The target is the Lipocalin-like domain-containing protein from Chitinophaga.

Target sequence: MKKLLFSAAVAALFFTACKKDDDNSNKGSFTVNGKTYVTNYGYESIDASEGNGWGDIAFFSDNLTTLNSETYTGTVHYVDLGIDTLIDGATYTYLSSGDASYDKTKNFYYAEVEANMKLVNGSWVSSADEVELYSPNSGTVTVKKSGSDYTVSYNLKYDDNVTVTGSYSGTLSKE

Starting nanobody, numbered sequentially along its chain: DVQLVESGGGLVQPGGSLRLSCAASESRISGGPFAWYRQGPGEQRELVAVIKPRGFTNYADSVKGRFTISRDNAKNMVYLLMSNLRPEDTAVYYCNRHPGKPWGQGTQVTVSS

Backbone model:
Amino acid sequence: MKKLLFSAAVAALFFTACKKDDDNSNKGSFTVNGKTYVTNYGYESIDASEGNGWGDIAFFSDNLTTLNSETYTGTVHYVDLGIDTLIDGATYTYLSSGDASYDKTKNFYYAEVEANMKLVNGSWVSSADEVELYSPNSGTVTVKKSGSDYTVSYNLKYDDNVTVTGSYSGTLSKE
Amino acid sequence: DVQLVESGGGLVQPGGSLRLSCAASESRISGGPFAWYRQGPGEQRELVAVIKPRGFTNYADSVKGRFTISRDNAKNMVYLLMSNLRPEDTAVYYCNRHPGKPWGQGTQVTVSS
């Protein structure tokens, strides 16, 4: 477990006394509007055999099997990054995929950020405390790879000077 | 920045079903949420259903339980499966990613006996 994850556990100290395994196993989080949300479940869907070859990676507050249940009721946080490659040591900058300069080895094309998204029996329900961001104005995504583990860091800027910073370190489950 | 073509409308009897399709050709469908809207005669355009890139959905109360929005990223398609259709579902149906982007021509759905 990396030192940064222990530092992220320190950042979680003022939330509660969930002391045992939760503090030692945090793999990722993001911060928006001064609040930090834990995202310990990482996924990737980057496959040249998928139709037009467009991919993404995503970091969720819970297991997708749980979140995709037709009976699930609860609160979800996630970040979804539209990205076509995961090159060790790369830093990607935002460009729309329709931009003539878009280069899948240098750019990411999408960043959705969701905090406090409510589900009731599997259906998304709007609420006043939901953060819902889709298209950044600018940002960076940095990728490191060590064996089967990835370390991904992101810094995103949206309208109204809203910024999102976050990271994830761990395996990415294939969707 | 997304070119959208709606299809699949037609004349159907009350209680019938239709599947609408929305084809995106110039942009990635997975890069944002998609929605179906409809506009009845003399009415304003209203939101019918939304699907987020990760598959989470929300529906207008008037269609919940009868309509299903879905997406197929590999085919760059969004669908609206409409079941148990009623005369008040008669409208031109549109798909769009951004309010204020050019609207397509839509596809007419007419529910009449």

Every structure and binding outcome here comes from computation rather than experiment.

## Trial 1

Are K52N and N58A, both in CDR2, an upgrade over the starting design?

Prediction: No, they are a large downgrade. The binder's Lys52 forms salt bridges with target Glu114, Glu130 and Glu132, which neutral Asn52 cannot do. The binder adopts a different pose, with Asn52 against target Trp54 and Tyr109, and position 58 moving from target Trp124 to Phe15. The lost charge is a plausible cause, though neither substitution is tested alone.

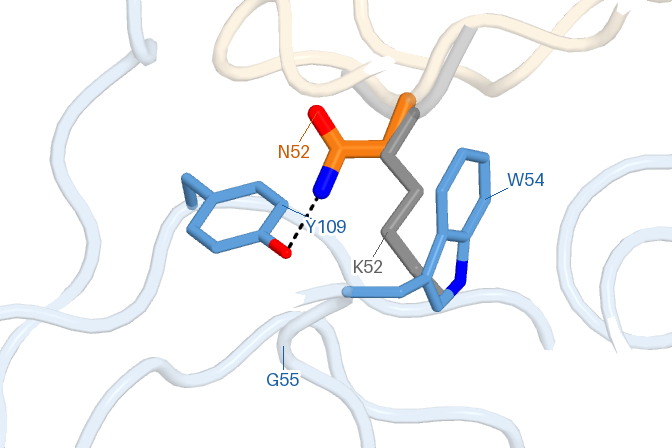
K52N near target Trp54 and Tyr109, with the old binder laid onto the new pose (old side chain gray, new one orange, target residues blue). Each close-up shows one of several predicted models, with close polar atoms joined by dashes; the text follows the consensus of the predictions, so the two can differ.

## Trial 2

Would a variant with T57S and N58V in CDR2 be expected to bind better or worse than the running best?

Prediction: Much worse. In the starting binder, Thr57 makes a backbone hydrogen bond with target Trp124, and Asn58 rests against the same residue. The variant cannot be placed reliably, so disruption of this pairing is only a guess.

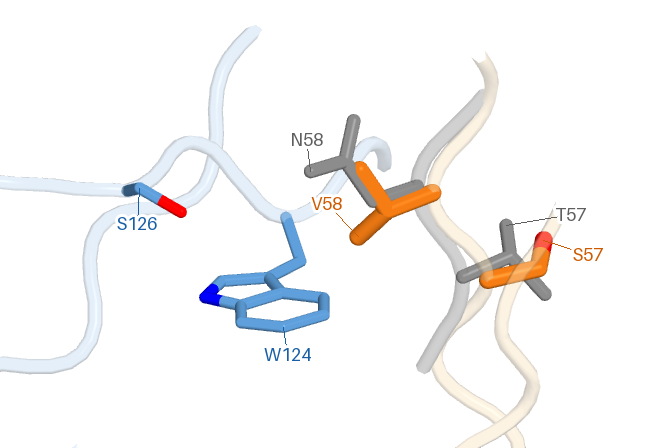
T57S and N58V overlaid on the earlier pose, near target Trp124 and Ser126.

## Trial 3

Does combining S30G in CDR1 with F56H in CDR2 favor or disfavor binding?

Prediction: It strongly disfavors binding. The binder's Ser30 only grazes the target, whereas Phe56 sits among target Phe60, Tyr78, Met117 and Leu119. The more polar histidine probably suits that hydrophobic patch poorly, but no dependable pose emerges to confirm it.

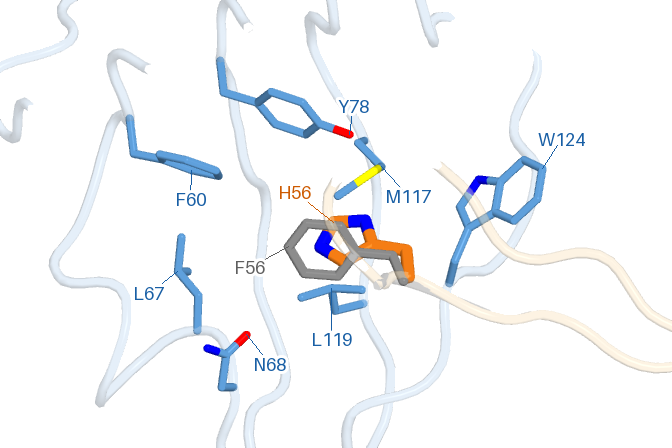
F56H overlaid on the earlier pose, near target Phe60, Tyr78, Met117 and Leu119.

## Trial 4

Should R28F in CDR1, with K52N and P53N in CDR2, leave binding intact or change it?

Prediction: They change it, much for the worse. The binder's Arg28 has a salt bridge to target Asp84, while Phe28 finds no lasting partner. In a shifted pose, Asn52 hydrogen-bonds to target Tyr78 and Glu112 in place of the lysine's salt bridges, and Asn53 only brushes target Tyr110 and Glu112, where proline packs. Removing positive charges from this acidic surface may explain the drop.

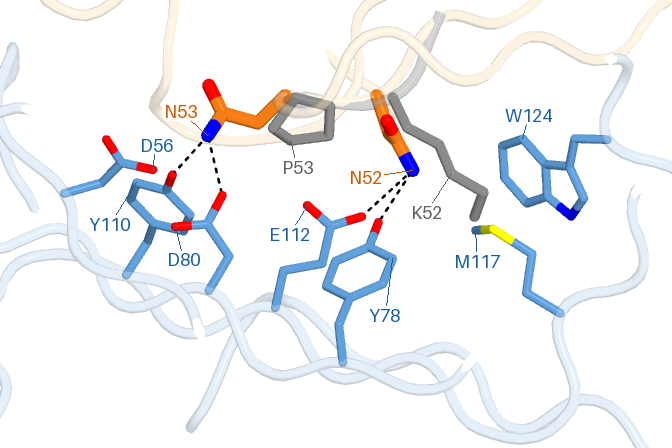
K52N and P53N with target Tyr78, Tyr110, Glu112 and Trp124.

## Trial 5

P33S in CDR1 with R54F in CDR2: good idea or bad idea for binding?

Prediction: Good idea; computed affinity rises, and this becomes the running best. The binder's Pro33 lies against target Tyr134, whereas Ser33 hydrogen-bonds to target Glu112 through both side chain and backbone. Proline has neither a hydroxyl nor a backbone NH to offer.

As the pose shifts, Phe54 trades the arginine's salt bridges with target Asp56 and Glu175 for packing against target Ala58, Phe60, Leu64 and Tyr78. The hydrogen bonds, the hydrophobic packing or both could supply the gain.

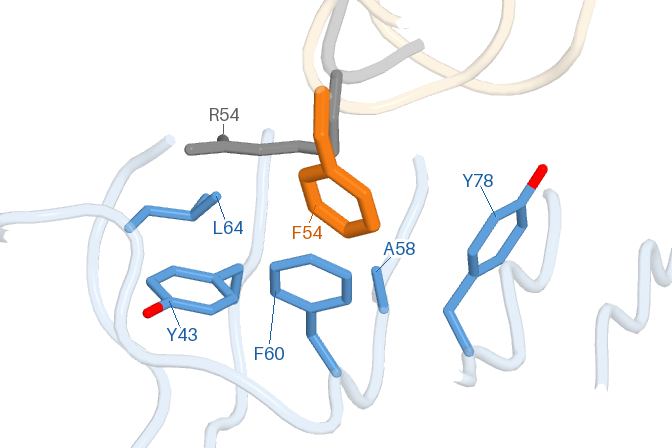
R54F near target Ala58, Phe60, Leu64 and Tyr78, with the old binder laid onto the new pose.

## Trial 6

Is F34M in CDR1, with F56L and N58A in CDR2, an upgrade over the running best?

Prediction: Yes, it is an upgrade, and all three substitutions carry forward. Binder position 34 has no stable target contact either way. Leu56 keeps part of the phenylalanine's hydrophobic footprint, touching target Leu67, Val76 and Met117, and Ala58 still meets target Trp124.

The pose shifts again, adding a hydrogen bond from binder Ser33 to target Tyr78 and bringing framework Leu47 against target Trp124, while binder Lys52 loses its links to target Glu112 and Tyr134. The benefit may lie in this overall reseating.

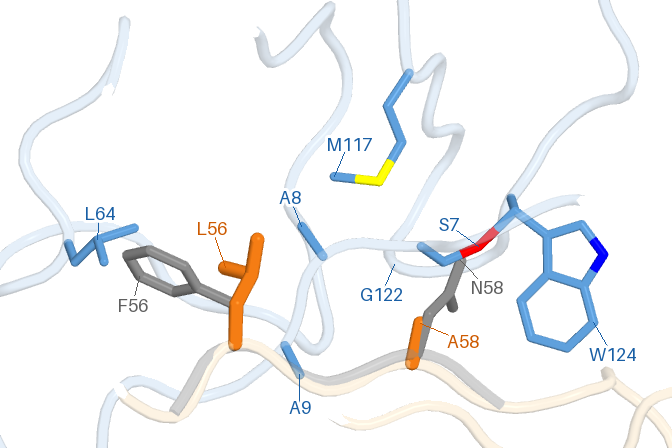
F56L and N58A near target Leu64, Met117 and Trp124, with the old binder laid onto the new pose.

## Trial 7

Would a variant with S27M in CDR1 and G55F in CDR2 be expected to bind better or worse than the running best?

Prediction: Worse; modelled binding drops. Binder residue 27 only skims target Ser97 in either form. Phe55 reaches target Glu175, where glycine has no steady contact, but binder Leu56 loses target Leu67. A bulky ring beside a carboxylate may be poor compensation for that hydrophobic contact.

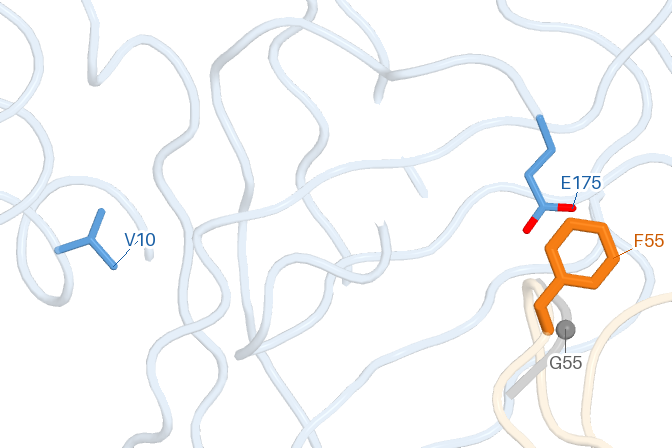
G55F with target Val10 and Glu175.

## Trial 8

Does pairing R28V in CDR1 with L56E in CDR2 favor or disfavor binding?

Prediction: It strongly disfavors binding. The binder's Arg28 lies along target Gly53, Trp54 and Tyr109 and pairs with target Asp84; valine lacks both its reach and its charge. Glu56 would put a charge where leucine meets target Leu67, Val76 and Met117. Both explanations are inferences, since the variant's placement is uncertain.

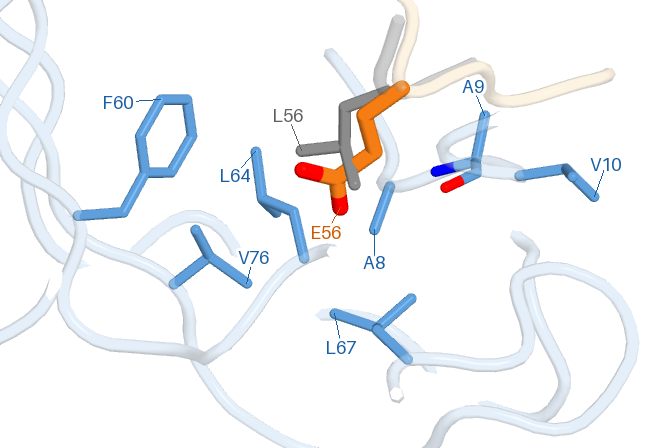
L56E overlaid on the earlier pose, near target Phe60, Leu67 and Val76.

## Trial 9

Should R28Q and S33T, both in CDR1, leave binding intact or change it?

Prediction: They change it, sharply for the worse. The binder's Gln28 gives up the arginine's packing and salt bridge, merely brushing target Ser97. Thr33 keeps the hydrogen bonds to target Glu112 but loses the one to Tyr78, and binder Leu56 slips off target Leu67. Even chemically modest substitutions seem costly at this pair of positions.

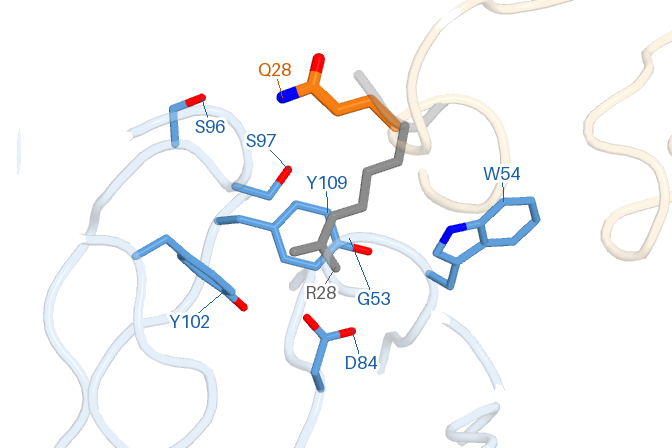
R28Q with target Trp54, Asp84, Ser97 and Tyr109.

## Trial 10

S33I in CDR1 with F54H in CDR2: good idea or bad idea for binding?

Prediction: Bad idea; computed binding falls steeply. Isoleucine lacks the hydroxyl that binder Ser33 offers target Tyr78 and Glu112. In the running best, Phe54 lies across target strand residues Tyr43 to Ser45 and Asp56 to Ala58, which a smaller, more polar ring may cover less well. The variant has no trustworthy pose to show which matters more.

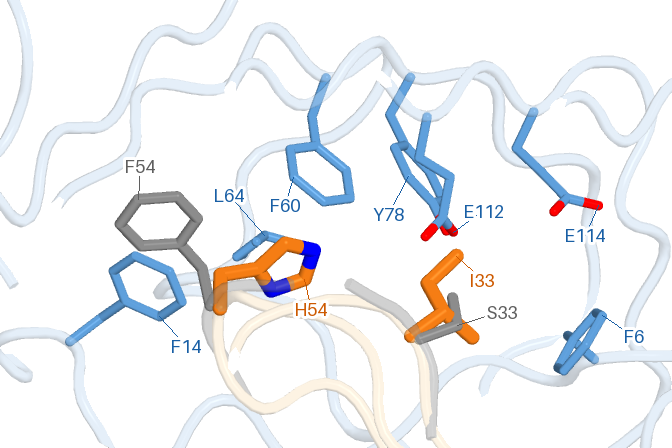
S33I and F54H overlaid on the earlier pose, near target Phe60, Tyr78 and Glu112.

## Trial 11

Is S33G in CDR1, with L56H in CDR2, an upgrade over the running best?

Prediction: No, it is a large downgrade. Glycine removes the binder's side-chain hydrogen bonds to target Tyr78 and Glu112, and histidine brings polarity to the spot facing target Leu67, Val76 and Met117. Either could be responsible, as the new contacts cannot be modelled reliably.

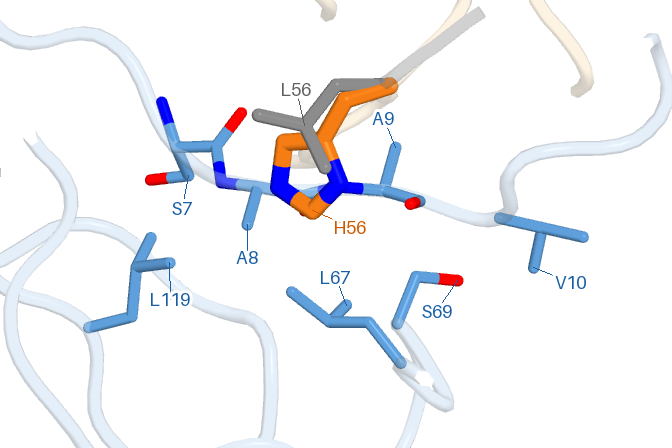
L56H overlaid on the earlier pose, near target Leu67, Ser69 and Leu119.

## Trial 12

Would a variant with S30R in CDR1 and Y59W in CDR2 be expected to bind better or worse than the running best?

Prediction: Better; modelled binding improves, and both substitutions are kept. The binder's Arg30 retains the serine's contact with target Trp54 and adds a salt bridge to target Glu50. Where Tyr59 hardly reaches the target, Trp59 settles against target Ser69, Glu70 and Gly122, with backbone hydrogen bonds to Gly122 and Trp124.

Nearby, binder Thr57 gains a hydrogen bond to target Ser69, although binder Ala58 leaves target Trp124. Both larger side chains appear to extend the interface onto target loops, and their contributions cannot be separated.

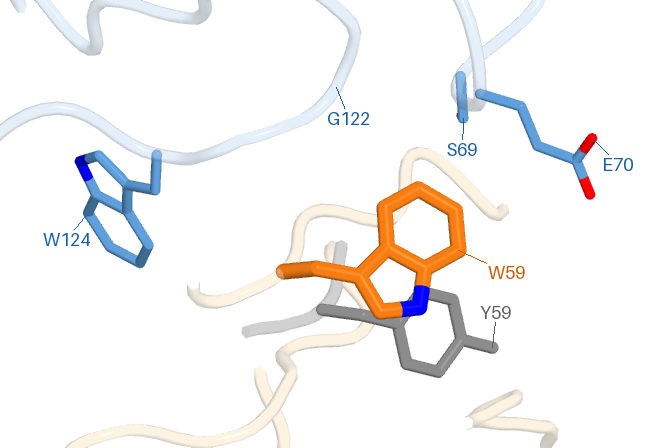
Y59W with target Ser69, Glu70, Gly122 and Trp124.

## Trial 13

Does combining R28Q and S33R in CDR1 favor or disfavor binding?

Prediction: It strongly disfavors binding. The binder's Arg28 rests against target Gly53, Trp54 and Tyr109, while Gln28 only grazes Trp54. Arg33 gains a salt bridge to target Glu112 but sacrifices the serine's hydrogen bonds to that residue and Tyr78. The new charge pair apparently cannot offset the combined losses.

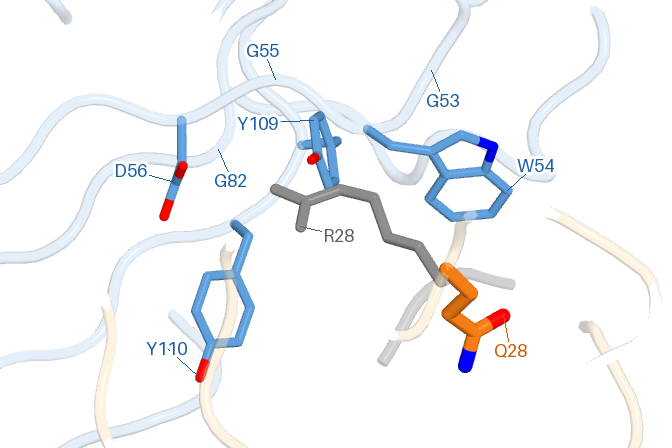
R28Q with target Gly53, Trp54 and Tyr109.

## Trial 14

Should G32N in CDR1 and F54S in CDR2 leave binding intact or change it?

Prediction: They change it, much for the worse. The binder's Gly32 makes a backbone hydrogen bond to target Tyr110, which an added side chain might disturb. Serine is also probably too small to replace Phe54 across the target's strands. No convincing pose is found to check either idea.

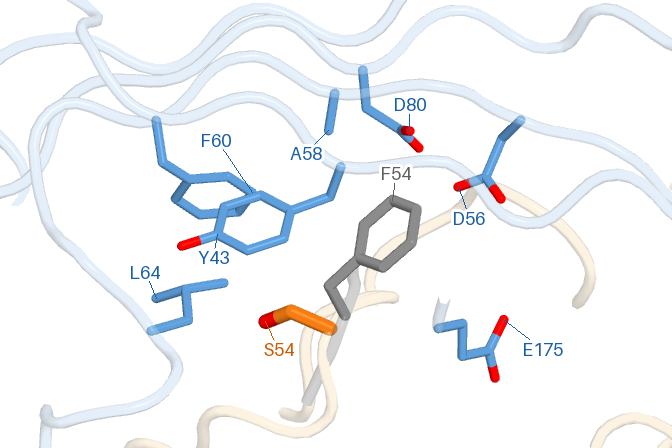
F54S overlaid on the earlier pose, near target Tyr43, Asp56, Ala58 and Glu175.

## Trial 15

R28L in CDR1, with K52N and F54Y in CDR2: good idea or bad idea for binding?

Prediction: Bad idea; expected binding drops a long way. Neither Leu28 nor Asn52 of the binder holds a target contact, so the arginine's packing and the lysine's salt bridge to target Glu114 both disappear. Tyr54 hydrogen-bonds to target Asp56 but covers less of the strands. The pose shifts and binder Arg30 loses target Glu50, suggesting that the damage spreads beyond the substituted sites.

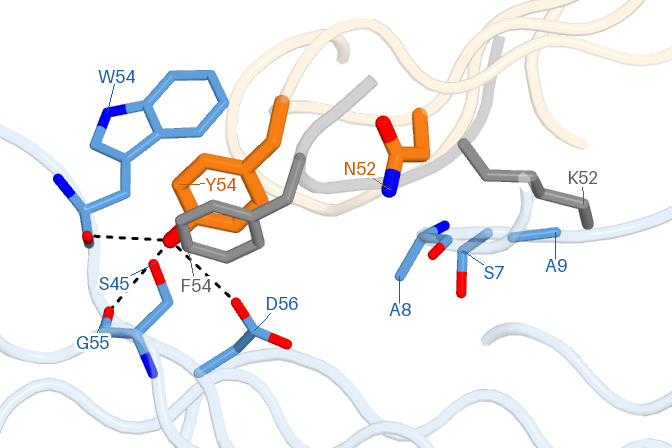
K52N and F54Y near target Ser45, Trp54 and Asp56, with the old binder laid onto the new pose.

## Trial 16

Are G31F and G32I, both in CDR1, an upgrade over the running best?

Prediction: No, they are a large downgrade. The binder's Phe31 meets target Trp54 and Asp56, where glycine makes only slight contact. Ile32 leans on target Tyr110 but loses the backbone hydrogen bond to it, and framework Asn76 parts from target Trp54. The contacts alone hardly explain so large a drop; the loop may need the backbone freedom of glycine.

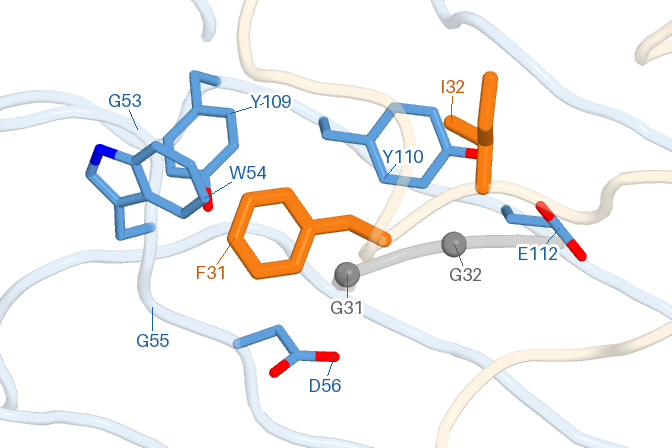
G31F and G32I with target Trp54, Asp56 and Tyr110.

## What the target wants

The overall best is the trial 12 design, carrying S30R, P33S, F34M, R54F, F56L, N58A and Y59W. It is predicted to bind far better than the start, and its interface is modelled with confidence.

Final sequence: DVQLVESGGGLVQPGGSLRLSCAASESRIRGGSMAWYRQGPGEQRELVAVIKPFGLTAWADSVKGRFTISRDNAKNMVYLLMSNLRPEDTAVYYCNRHPGKPWGQGTQVTVSS

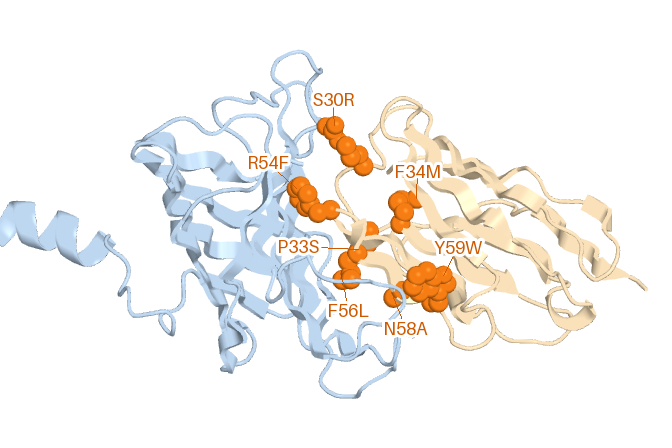
The whole final complex, with the target pale blue, the binder pale orange and side chains that differ from the start as orange spheres.

The predictions favor an interface carried mainly by CDR1 and CDR2, although each preference is inferred from substitutions made in groups. In CDR1, they favor Arg28 along target Trp54 and Tyr109, Arg30 near target Glu50, glycines at 31 and 32, and a small hydroxyl side chain, Ser33, bonding to target Tyr78 and Glu112.

In CDR2, they favor positive Lys52 against target Glu114, nonpolar aromatic Phe54 across the strands, hydrophobic Leu56 beside target Leu67 and Val76, and broad Trp59 against the target loops around Ser69 and Gly122.

They argue against neutral replacements for binder Arg28 or Lys52, polar or charged residues at 56, smaller or more polar replacements for Phe54, exchanging Ser33, and bulk at glycines 31, 32 and 55. Positive charge alone does not seem sufficient for this acidic target: predicted binding improves in a variant that gives up Arg54 and falls in one that introduces Arg33.